A phenylalanine on a helix, flanked by lysines and a glutamate, is the landmark of this site on a nuclear transport factor 2 family protein from Pedobacter. Nearby strands add nonpolar surface, and a loop offers hydrogen bonds. The binder is a nanobody, and both chains are numbered sequentially, without an antibody scheme. All structures and binding effects described here are computed, not measured.

Target sequence: MKNLILIALLSFSTVALAQTKSNTNSEVKSIESLGIALVDEQLAAYNTRDLEAFLSTYSDDIKIYSFPNKLSGEGKDYMTKVYGKFFKETPNLHCEIVNRTVLGNTIIDHEKVTGLTGGASMEAIAIYKLKDNKISEVYFISK

Starting nanobody: QVQLQESGGGLVQAGGSLRLSCAASGNIADIPFMGWYRQAPGKEREFVAAINLFELRGYADSVKGRFTISRDNAKNTVYLQMNSLKPEDTAVYYCASLVGGYWGQGTQVTVSS

Modelled complex:
């Protein structure tokens, strides 16, 4: 046991560097996995028009932008009002992910929304930013 | 129920411009998607443009780059700016709520050669 302390000091330095590097890589993968899970959860809620589940993936101070920086909506009270009405009045609403890119705390989805009046569909890029284990910002880019 | 009323249609020369307006009876800040459709004689009504609450915009391929949809929540109005007009843009243009299926009565746009 006491000889383990000397080996642990040398192994600790090597393990600490490897653990620090491994923990940094694990933190990035964990953040990316969380972001994917949250965006997929809000997508599933959107496609079933489940307002409570949808809102639960967002931070209380959620900000929605028109790219690059025009603030278009803010806060859960705003989202409750808007998406509550949207989900209630659009029974065939459906969002499909055409393509996805993930980098750190950022998920970028090419989205296609259908089930709108007259058979209309809409495409956009949605950029989701994570903070404190919630979606905290969304940036929309029009087709 | 939302009531929608279009204005700004008329006769214009090819290459010209028109701006259509759609006044809504409800607060458009609460209407998730607003848009424009058109119907030429003998054709089905087709999608032209839409805008949501976040100013996300979508366009039919035939008008992209020439038409711009916008909204002014203070005036409770949605606009369609139509530039570089072509004879094939001749149609009745309808304002619509893409949510709930509400339609205006339409405004005629005629583009002459």
């Amino acid at each position: 046991m006491k000889n383990l302390i000397l080996i642990a000091l040398l192994s600790f330095s090597t393990v600490a560097l490897a653990q620090t590097k491994s923990n940094t890589n694990s933190e990035v993968k964990s953040i990316e996995s969380l972001g994917i899970a949250l965006v997929d959860e809000q997508l599933a809620a959107y496609n079933t028009r489940d307002l409570e589940a949808f809102l639960s993936t967002y931070s209380d101070d959620i900000k929605i932008y028109s790219f690059p920086n025009k603030l278009s909506g803010e806060g859960k009270d705003y989202m409750t009002k808007v998406y509550g009405k949207f989900f209630k009045e659009t029974p065939n609403l459906h969002c499909e992910i055409v393509n996805r890119t993930v980098l750190g705390n950022t998920i970028i989805d090419h989205e296609k929304v259908t089930g709108l009046t007259g058979g209309a569909s809409m495409e956009a890029i949605a950029i989701y930013k994570l903070k404190d284990n919630k979606i905290s910002e969304v940036y929309f880019i029009s087709k | 129920q939302v009531q929608l009323q279009e204005s700004g249609g008329g006769l214009v020369q090819a290459g010209g411009s028109l701006r259509l307006s759609c006044a809504a009876s409800g607060n458009i800040a609460d209407i998730p998607f607003m848009g424009w459709y058109r119907q030429a004689p003998g054709k089905e009504r087709e999608f032209v443009a839409a805008i949501n609450l976040f100013e996300l915009r979508g366009y039919a391929d035939s008008v992209k780059g020439r038409f711009t949809i916008s909204r002014d929540n203070a005036k409770n109005t949605v606009y369609l700016q139509m530039n570089s007009l072509k004879p094939e843009d001749t149609a009745v243009y309808y304002c619509a709520s893409l949510v709930g299926g509400y339609w205006g009565q339409g405004t005629q746009v005629t583009v002459s050669s």

That phenylalanine, target Phe86, meets the nanobody's Pro32 and Phe33 in CDR1 and Val99 in CDR3. In CDR2, Phe54 sits in a pocket of target Ile64, Ser72, Tyr78, Tyr83 and Phe140, while its backbone bonds to target Ser66. Each candidate makes swaps in the working design, the best nanobody so far, and is compared with it.

With Phe54Thr+Ser97His, predicted affinity falls sharply. No reliable complex emerges, so the new contacts are unknown. Threonine is probably too small for the pocket, though the swap in CDR3, where the Ser97 backbone bonded to target Thr117, may also contribute.

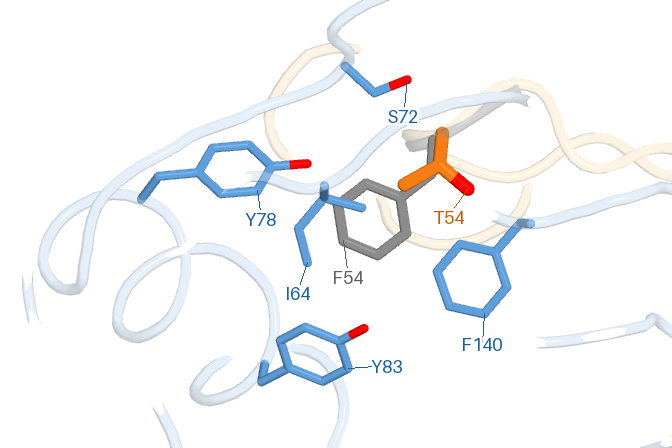
Phe54Thr, with the old side chain gray, the new one orange, and target Ile64, Ser72, Tyr78, Tyr83 and Phe140 blue. In every panel, a dashed line is a polar contact in that particular model; some don't hold up in repeat predictions, and the text doesn't count them.

Leu53Arg+Gly100Arg also lowers predicted affinity steeply and leaves the binding geometry uncertain. Leu53 in CDR2 rested on target Val82, and Gly100 in CDR3 grazed target Glu89 and Thr117. Long, charged side chains may be hard to accommodate at either spot.

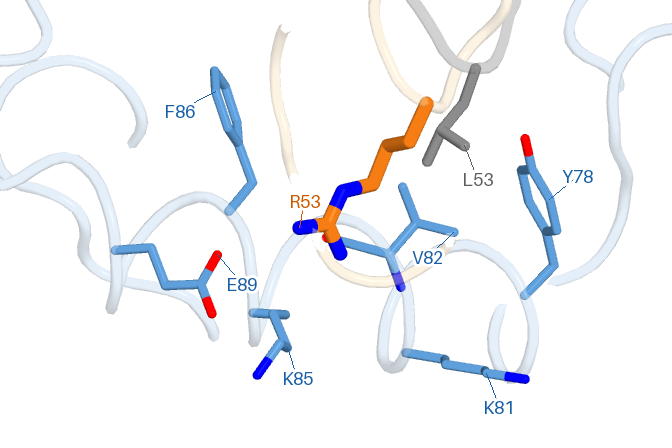
Leu53Arg with target Tyr78, Lys81, Val82, Lys85 and Phe86.

For Asp30Asn+Phe54Tyr, predicted affinity falls, and the nanobody cannot be placed with confidence. Asparagine lacks the charge for Asp30's salt bridge from CDR1 to target Lys81, while tyrosine brings a hydroxyl to a largely nonpolar pocket. Either could be responsible.

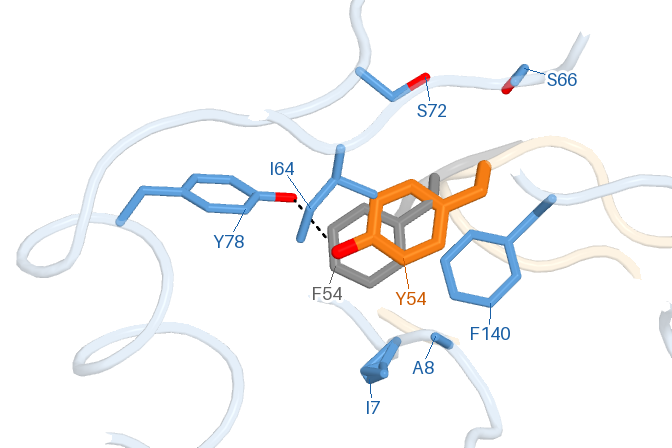
Phe54Tyr with target Ile64, Ser66, Ser72, Tyr78 and Phe140.

Phe54Thr+Glu55Tyr+Gly100Leu brings a large fall in predicted affinity. It removes both the pocket's ring and Glu55's salt bridge to target Lys70, and adds bulk to CDR3. Without a dependable structure, these possible costs cannot be separated.

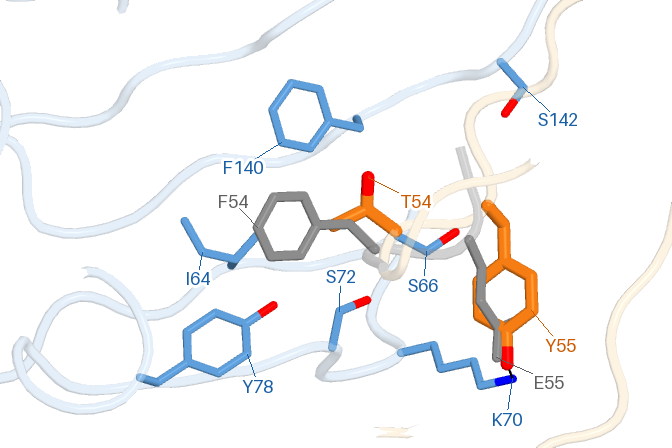
Phe54Thr and Glu55Tyr with target Ile64, Lys70, Tyr78 and Phe140.

Under Phe54Lys+Leu98Phe+Gly101Asp, predicted affinity drops steeply, again without a trustworthy complex. Lysine would bury a charge in the pocket. The other swaps might disturb the target loop, where Leu98 lay against Leu116 and bonded through its backbone to Thr117, which Gly101 only brushed.

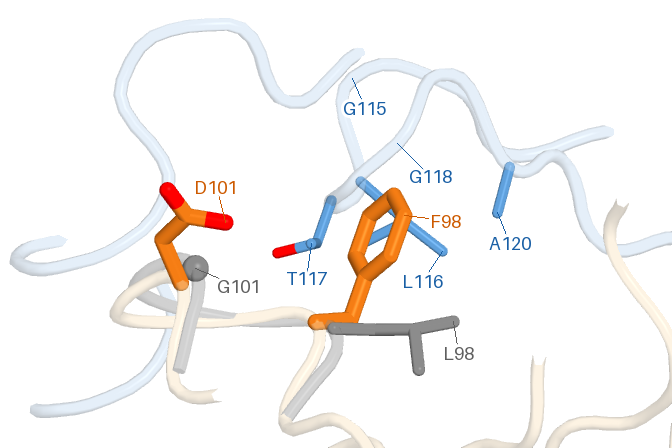
Leu98Phe and Gly101Asp, laid onto the earlier design's pose, with target Leu116, Thr117 and Gly118.

Leu53Trp+Phe54Met leaves predicted affinity about level and is not adopted. Methionine keeps target Ile64, Ser72, Phe140 and the Ser66 bond, but loses Tyr78 and Tyr83. Tryptophan reaches beyond target Val82 to touch Tyr83 and Phe86 and hydrogen-bond to Tyr78. One side chain seems to cover what its neighbor gives up.

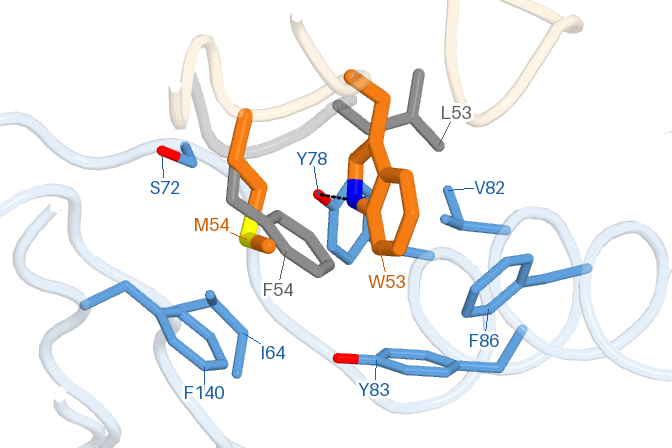
Leu53Trp and Phe54Met with target Ile64, Tyr78, Val82, Tyr83, Phe86 and Phe140.

With Leu53Asp+Gly101Leu, predicted affinity falls and the arrangement is unresolved. A carboxylate is a poor substitute for leucine against target Val82, and a new side chain at binder position 101 could crowd target Thr117.

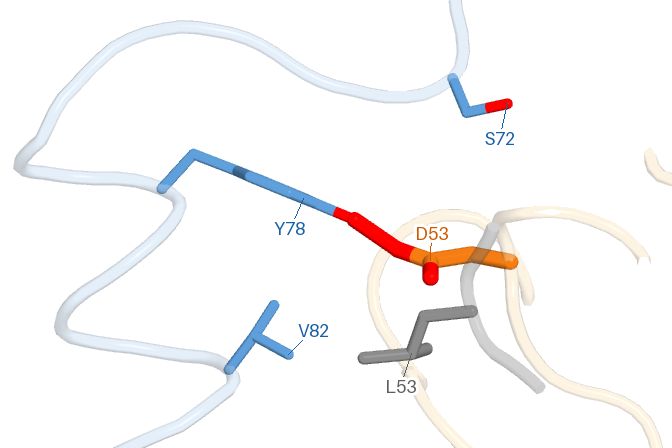
Leu53Asp with target Ser72, Tyr78 and Val82.

Leu56Ile+Leu98Met makes little difference to predicted affinity, and the working design stands. In CDR2, isoleucine retains target Ala124 and Phe140 but loses Ser142. Methionine reproduces Leu98's contacts with target Leu116 and Thr117, suggesting that similar nonpolar side chains can serve here.

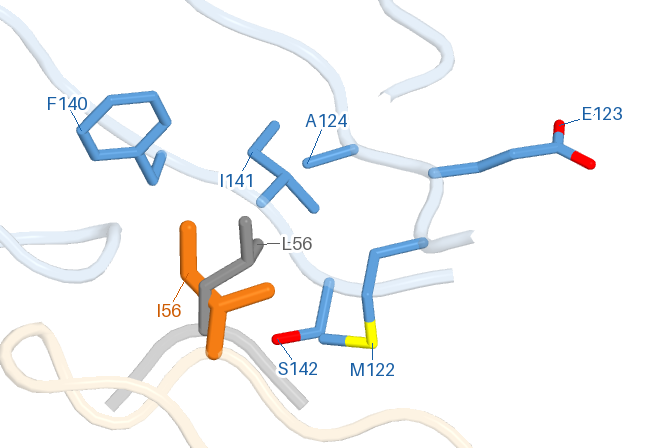
Leu56Ile with target Ala124, Phe140 and Ser142.

With Leu56Val+Val99Ser, predicted affinity rises sharply, and this becomes the working design. The shorter Val56 still reaches target Ala124, Phe140 and Ser142. Ser99 stays against target Phe86, gives up packing with Glu89 and gains a backbone hydrogen bond to Thr90. A small polar residue may suit this helix end better, although neither swap is tested alone.

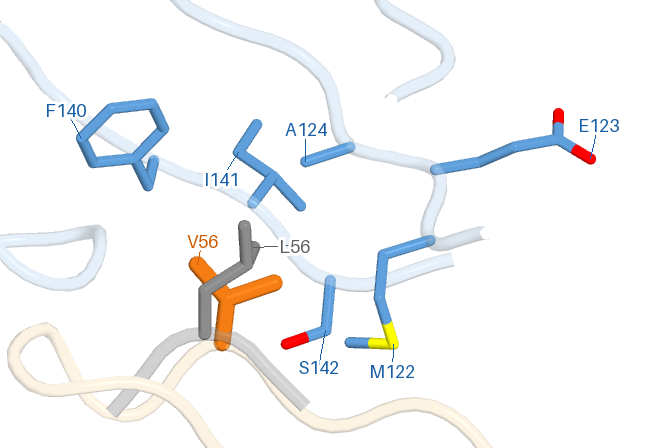
Leu56Val with target Ala124, Phe140 and Ser142.

Asp30Ser+Ala50Arg+Ser99Val sends predicted affinity far down, with no credible placement. The candidate forfeits the salt bridge to target Lys81, reverses the recent serine swap, and puts arginine where CDR2's small Ala50 met target Met122. Crowding there is plausible but unproven.

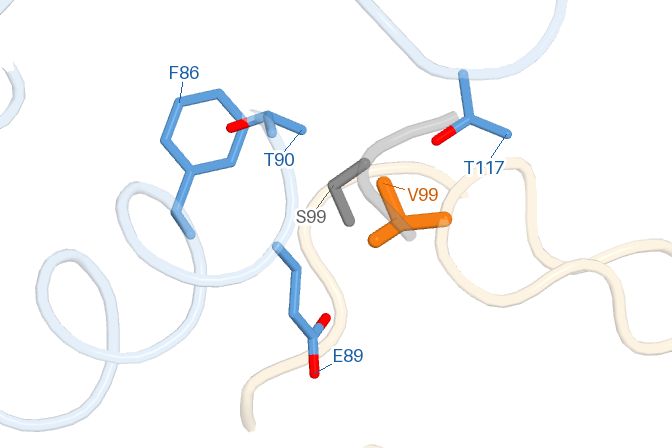
Ser99Val with target Phe86, Glu89, Thr90 and Thr117.

After Leu53Tyr+Glu55Gly+Leu98Thr, predicted affinity falls heavily. Tyrosine merely keeps the contact with target Val82, while glycine loses the salt bridge to target Lys70. Thr98 hardly reaches the target loop, and the backbone bonds from binder positions 97 and 98 to Thr117 disappear, as does Ser99's to target Thr90. A new bond from Ser99 to target Glu89 apparently cannot compensate.

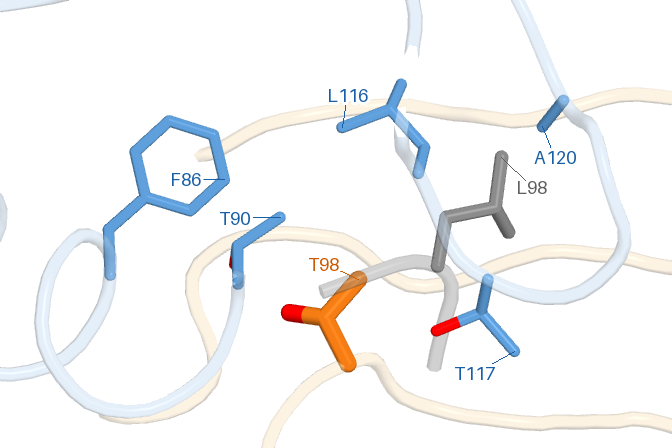
Leu98Thr with target Phe86, Thr90, Leu116 and Thr117.

Gly58Arg+Ser99Val lowers predicted affinity. Where glycine in CDR2 only skimmed target Met122, arginine lies against it and hydrogen-bonds to target Ser121. Valine, however, trades the target Thr90 bond for packing with Glu89, and Ser97 loses its bond to target Thr117. The result hints that serine at 99 is useful.

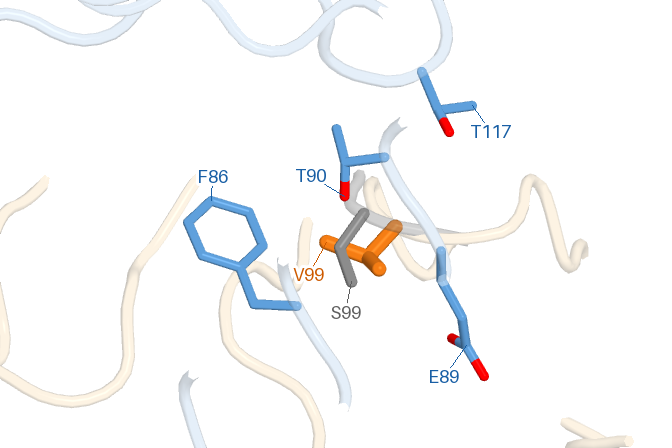
Ser99Val beside target Phe86, Glu89, Thr90 and Thr117.

For Leu53Ile+Phe54Leu, the fall in predicted affinity is large. Isoleucine still touches target Val82, and leucine keeps the pocket contacts except target Tyr83. Ser99's bond to target Thr90 also goes. Poorer filling of the pocket is plausible, but these modest changes do not fully explain the drop.

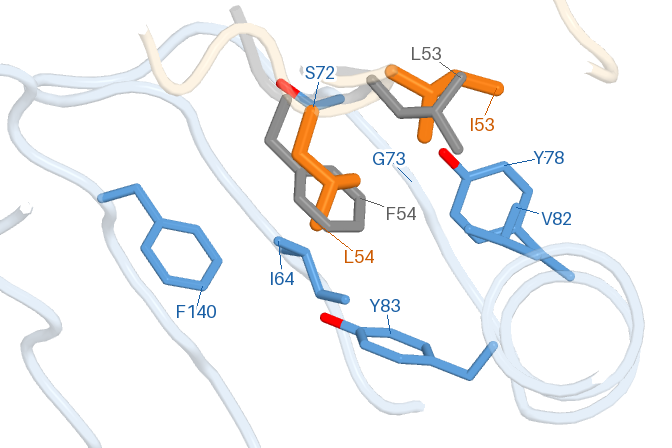
Leu53Ile and Phe54Leu with target Ile64, Tyr78, Val82, Tyr83 and Phe140.

Phe33Ile+Arg57Thr+Gly100Ser raises predicted affinity, and all three swaps are carried forward. Isoleucine preserves the ring's contacts with target Phe86, Leu116 and Met122. Thr57 in CDR2 adds a side-chain hydrogen bond to its backbone bond with target Ser142. Ser100 settles against target Glu89, to which Ser99 now bonds, although Leu98 slips off target Leu116. The added polar contacts may account for the gain.

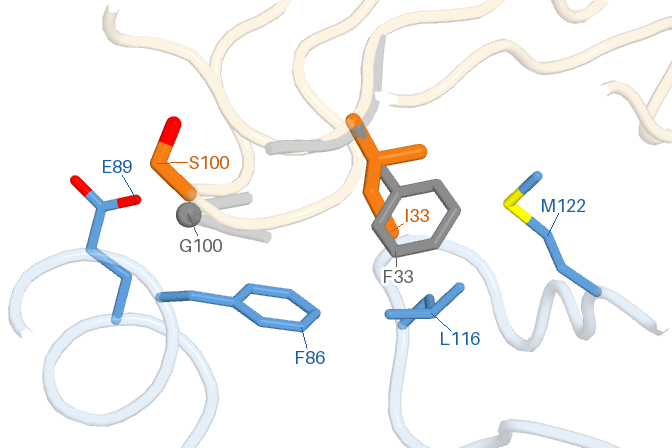
Phe33Ile and Gly100Ser with target Phe86, Glu89, Leu116 and Met122.

With Pro32Ile+Phe54Asp, predicted affinity plunges. Isoleucine keeps target Phe86 and exchanges Lys85 for Val82. Aspartate bonds to target Ser72 but packs only against Phe140, probably a poor return for putting charge in the pocket. The binder's Asp30 also shifts its salt bridge from target Lys81 to Lys85, approaching the like charge of Glu89.

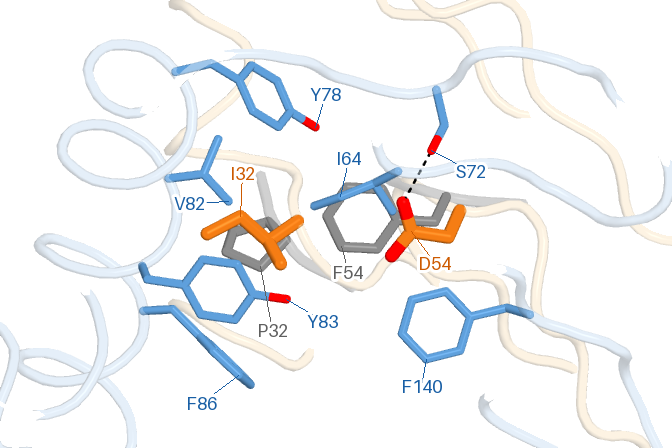
Pro32Ile and Phe54Asp with target Ser72, Val82, Tyr83, Phe86 and Phe140.

With Ile28Leu+Pro32Phe, predicted affinity rises, giving a new working design. Position 28 in CDR1 makes no lasting target contact before or after. Where proline touched target Lys85 and Phe86, phenylalanine lies against Val82, Tyr83 and Phe86, so better nonpolar packing is a plausible cause, though it is not isolated. Asp30's backbone gains a bond to target Lys85, and Ser100 takes over the target Glu89 bond from Ser99.

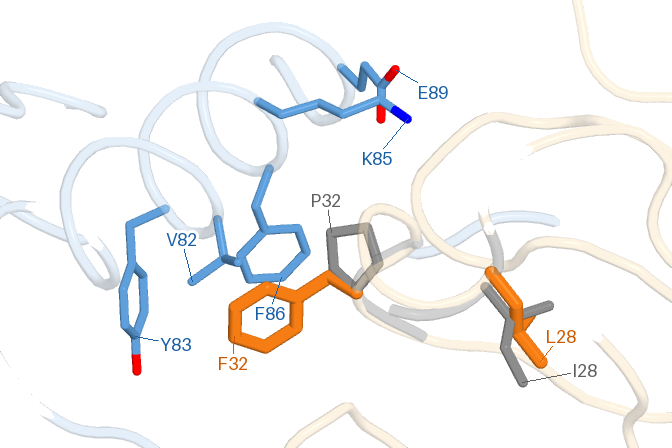
Ile28Leu and Pro32Phe with target Val82, Tyr83, Lys85, Phe86 and Glu89.

Thr57Asn+Gly58Met holds predicted affinity roughly steady and is not kept. Asparagine retains only the backbone bond to target Ser142, while methionine makes fuller contact with target Met122 than glycine did. Loss and gain may cancel.

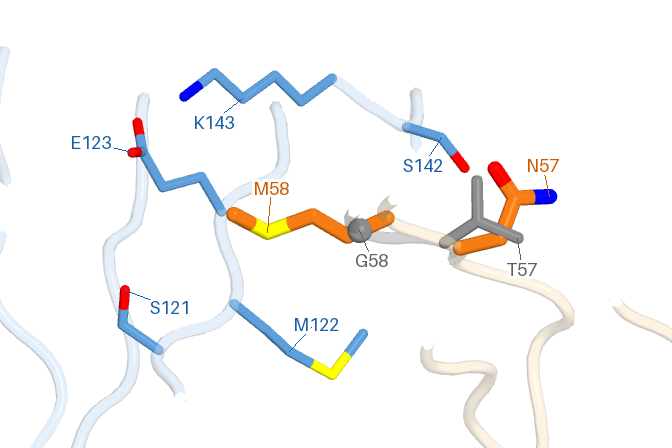
Thr57Asn and Gly58Met with target Ser121, Met122 and Ser142.

After Ile51Val+Thr57Tyr, predicted affinity is essentially unchanged, so the working design stays. Valine loses a faint CDR2 contact with target Met122, and tyrosine keeps just the backbone bond to target Ser142. Some hydrogen bonds elsewhere give way to packing. Threonine's side-chain bond thus appears dispensable.

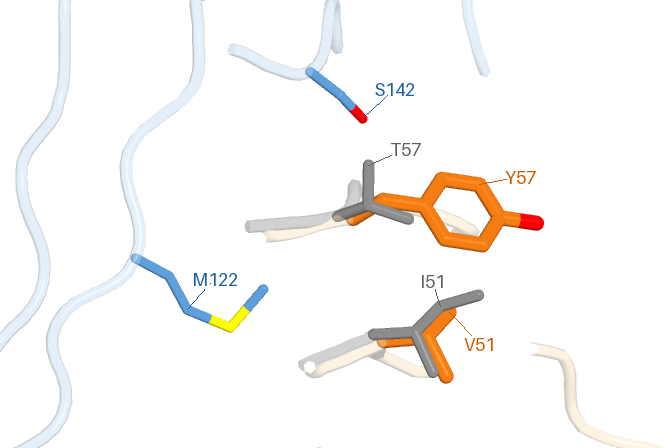
Ile51Val and Thr57Tyr with target Met122 and Ser142.

The best design overall carries Ile28Leu+Pro32Phe+Phe33Ile+Leu56Val+Arg57Thr+Val99Ser+Gly100Ser. Its predicted affinity is far above that of the start, and its interface is modelled with confidence.

Final nanobody: QVQLQESGGGLVQAGGSLRLSCAASGNLADIFIMGWYRQAPGKEREFVAAINLFEVTGYADSVKGRFTISRDNAKNTVYLQMNSLKPEDTAVYYCASLSSGYWGQGTQVTVSS

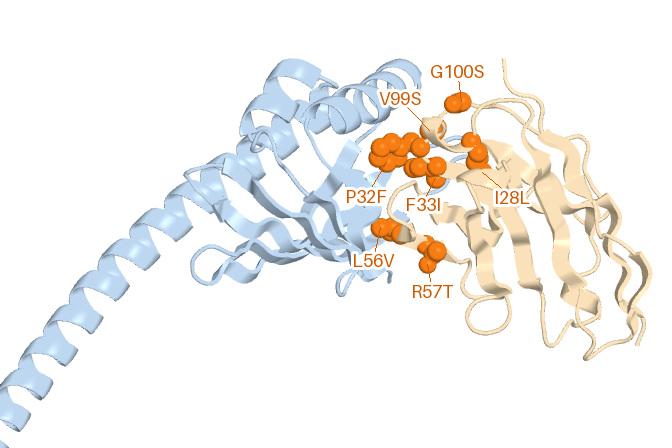
The whole final complex, with the target pale blue, the nanobody pale orange and side chains that differ from the start as orange spheres.

Against this target, the predictions favor a nonpolar center bordered by polar contacts. Binder position 54 is best kept as phenylalanine in the pocket around target Tyr78, Tyr83 and Phe140; methionine holds level in its one pairing, with tryptophan at 53. Phenylalanine at 32 and a nonpolar residue at 33 cover target Phe86, while compact side chains at 50 and 56 meet the target strands.

At the border, the favored designs keep Asp30 and Glu55 opposite target Lys81 and Lys70, and place serines at 99 and 100 near target Glu89. Leucine or methionine at 98 preserves the backbone bonds to target Thr117, whereas position 57 bonds to target Ser142 with varied side chains. Because swaps always come in combination, the cautions are inferences: avoid small or charged residues at 54, charge at 53, bulk at 50, 100 or 101, and changes that pull CDR3 off the target's Thr117 loop.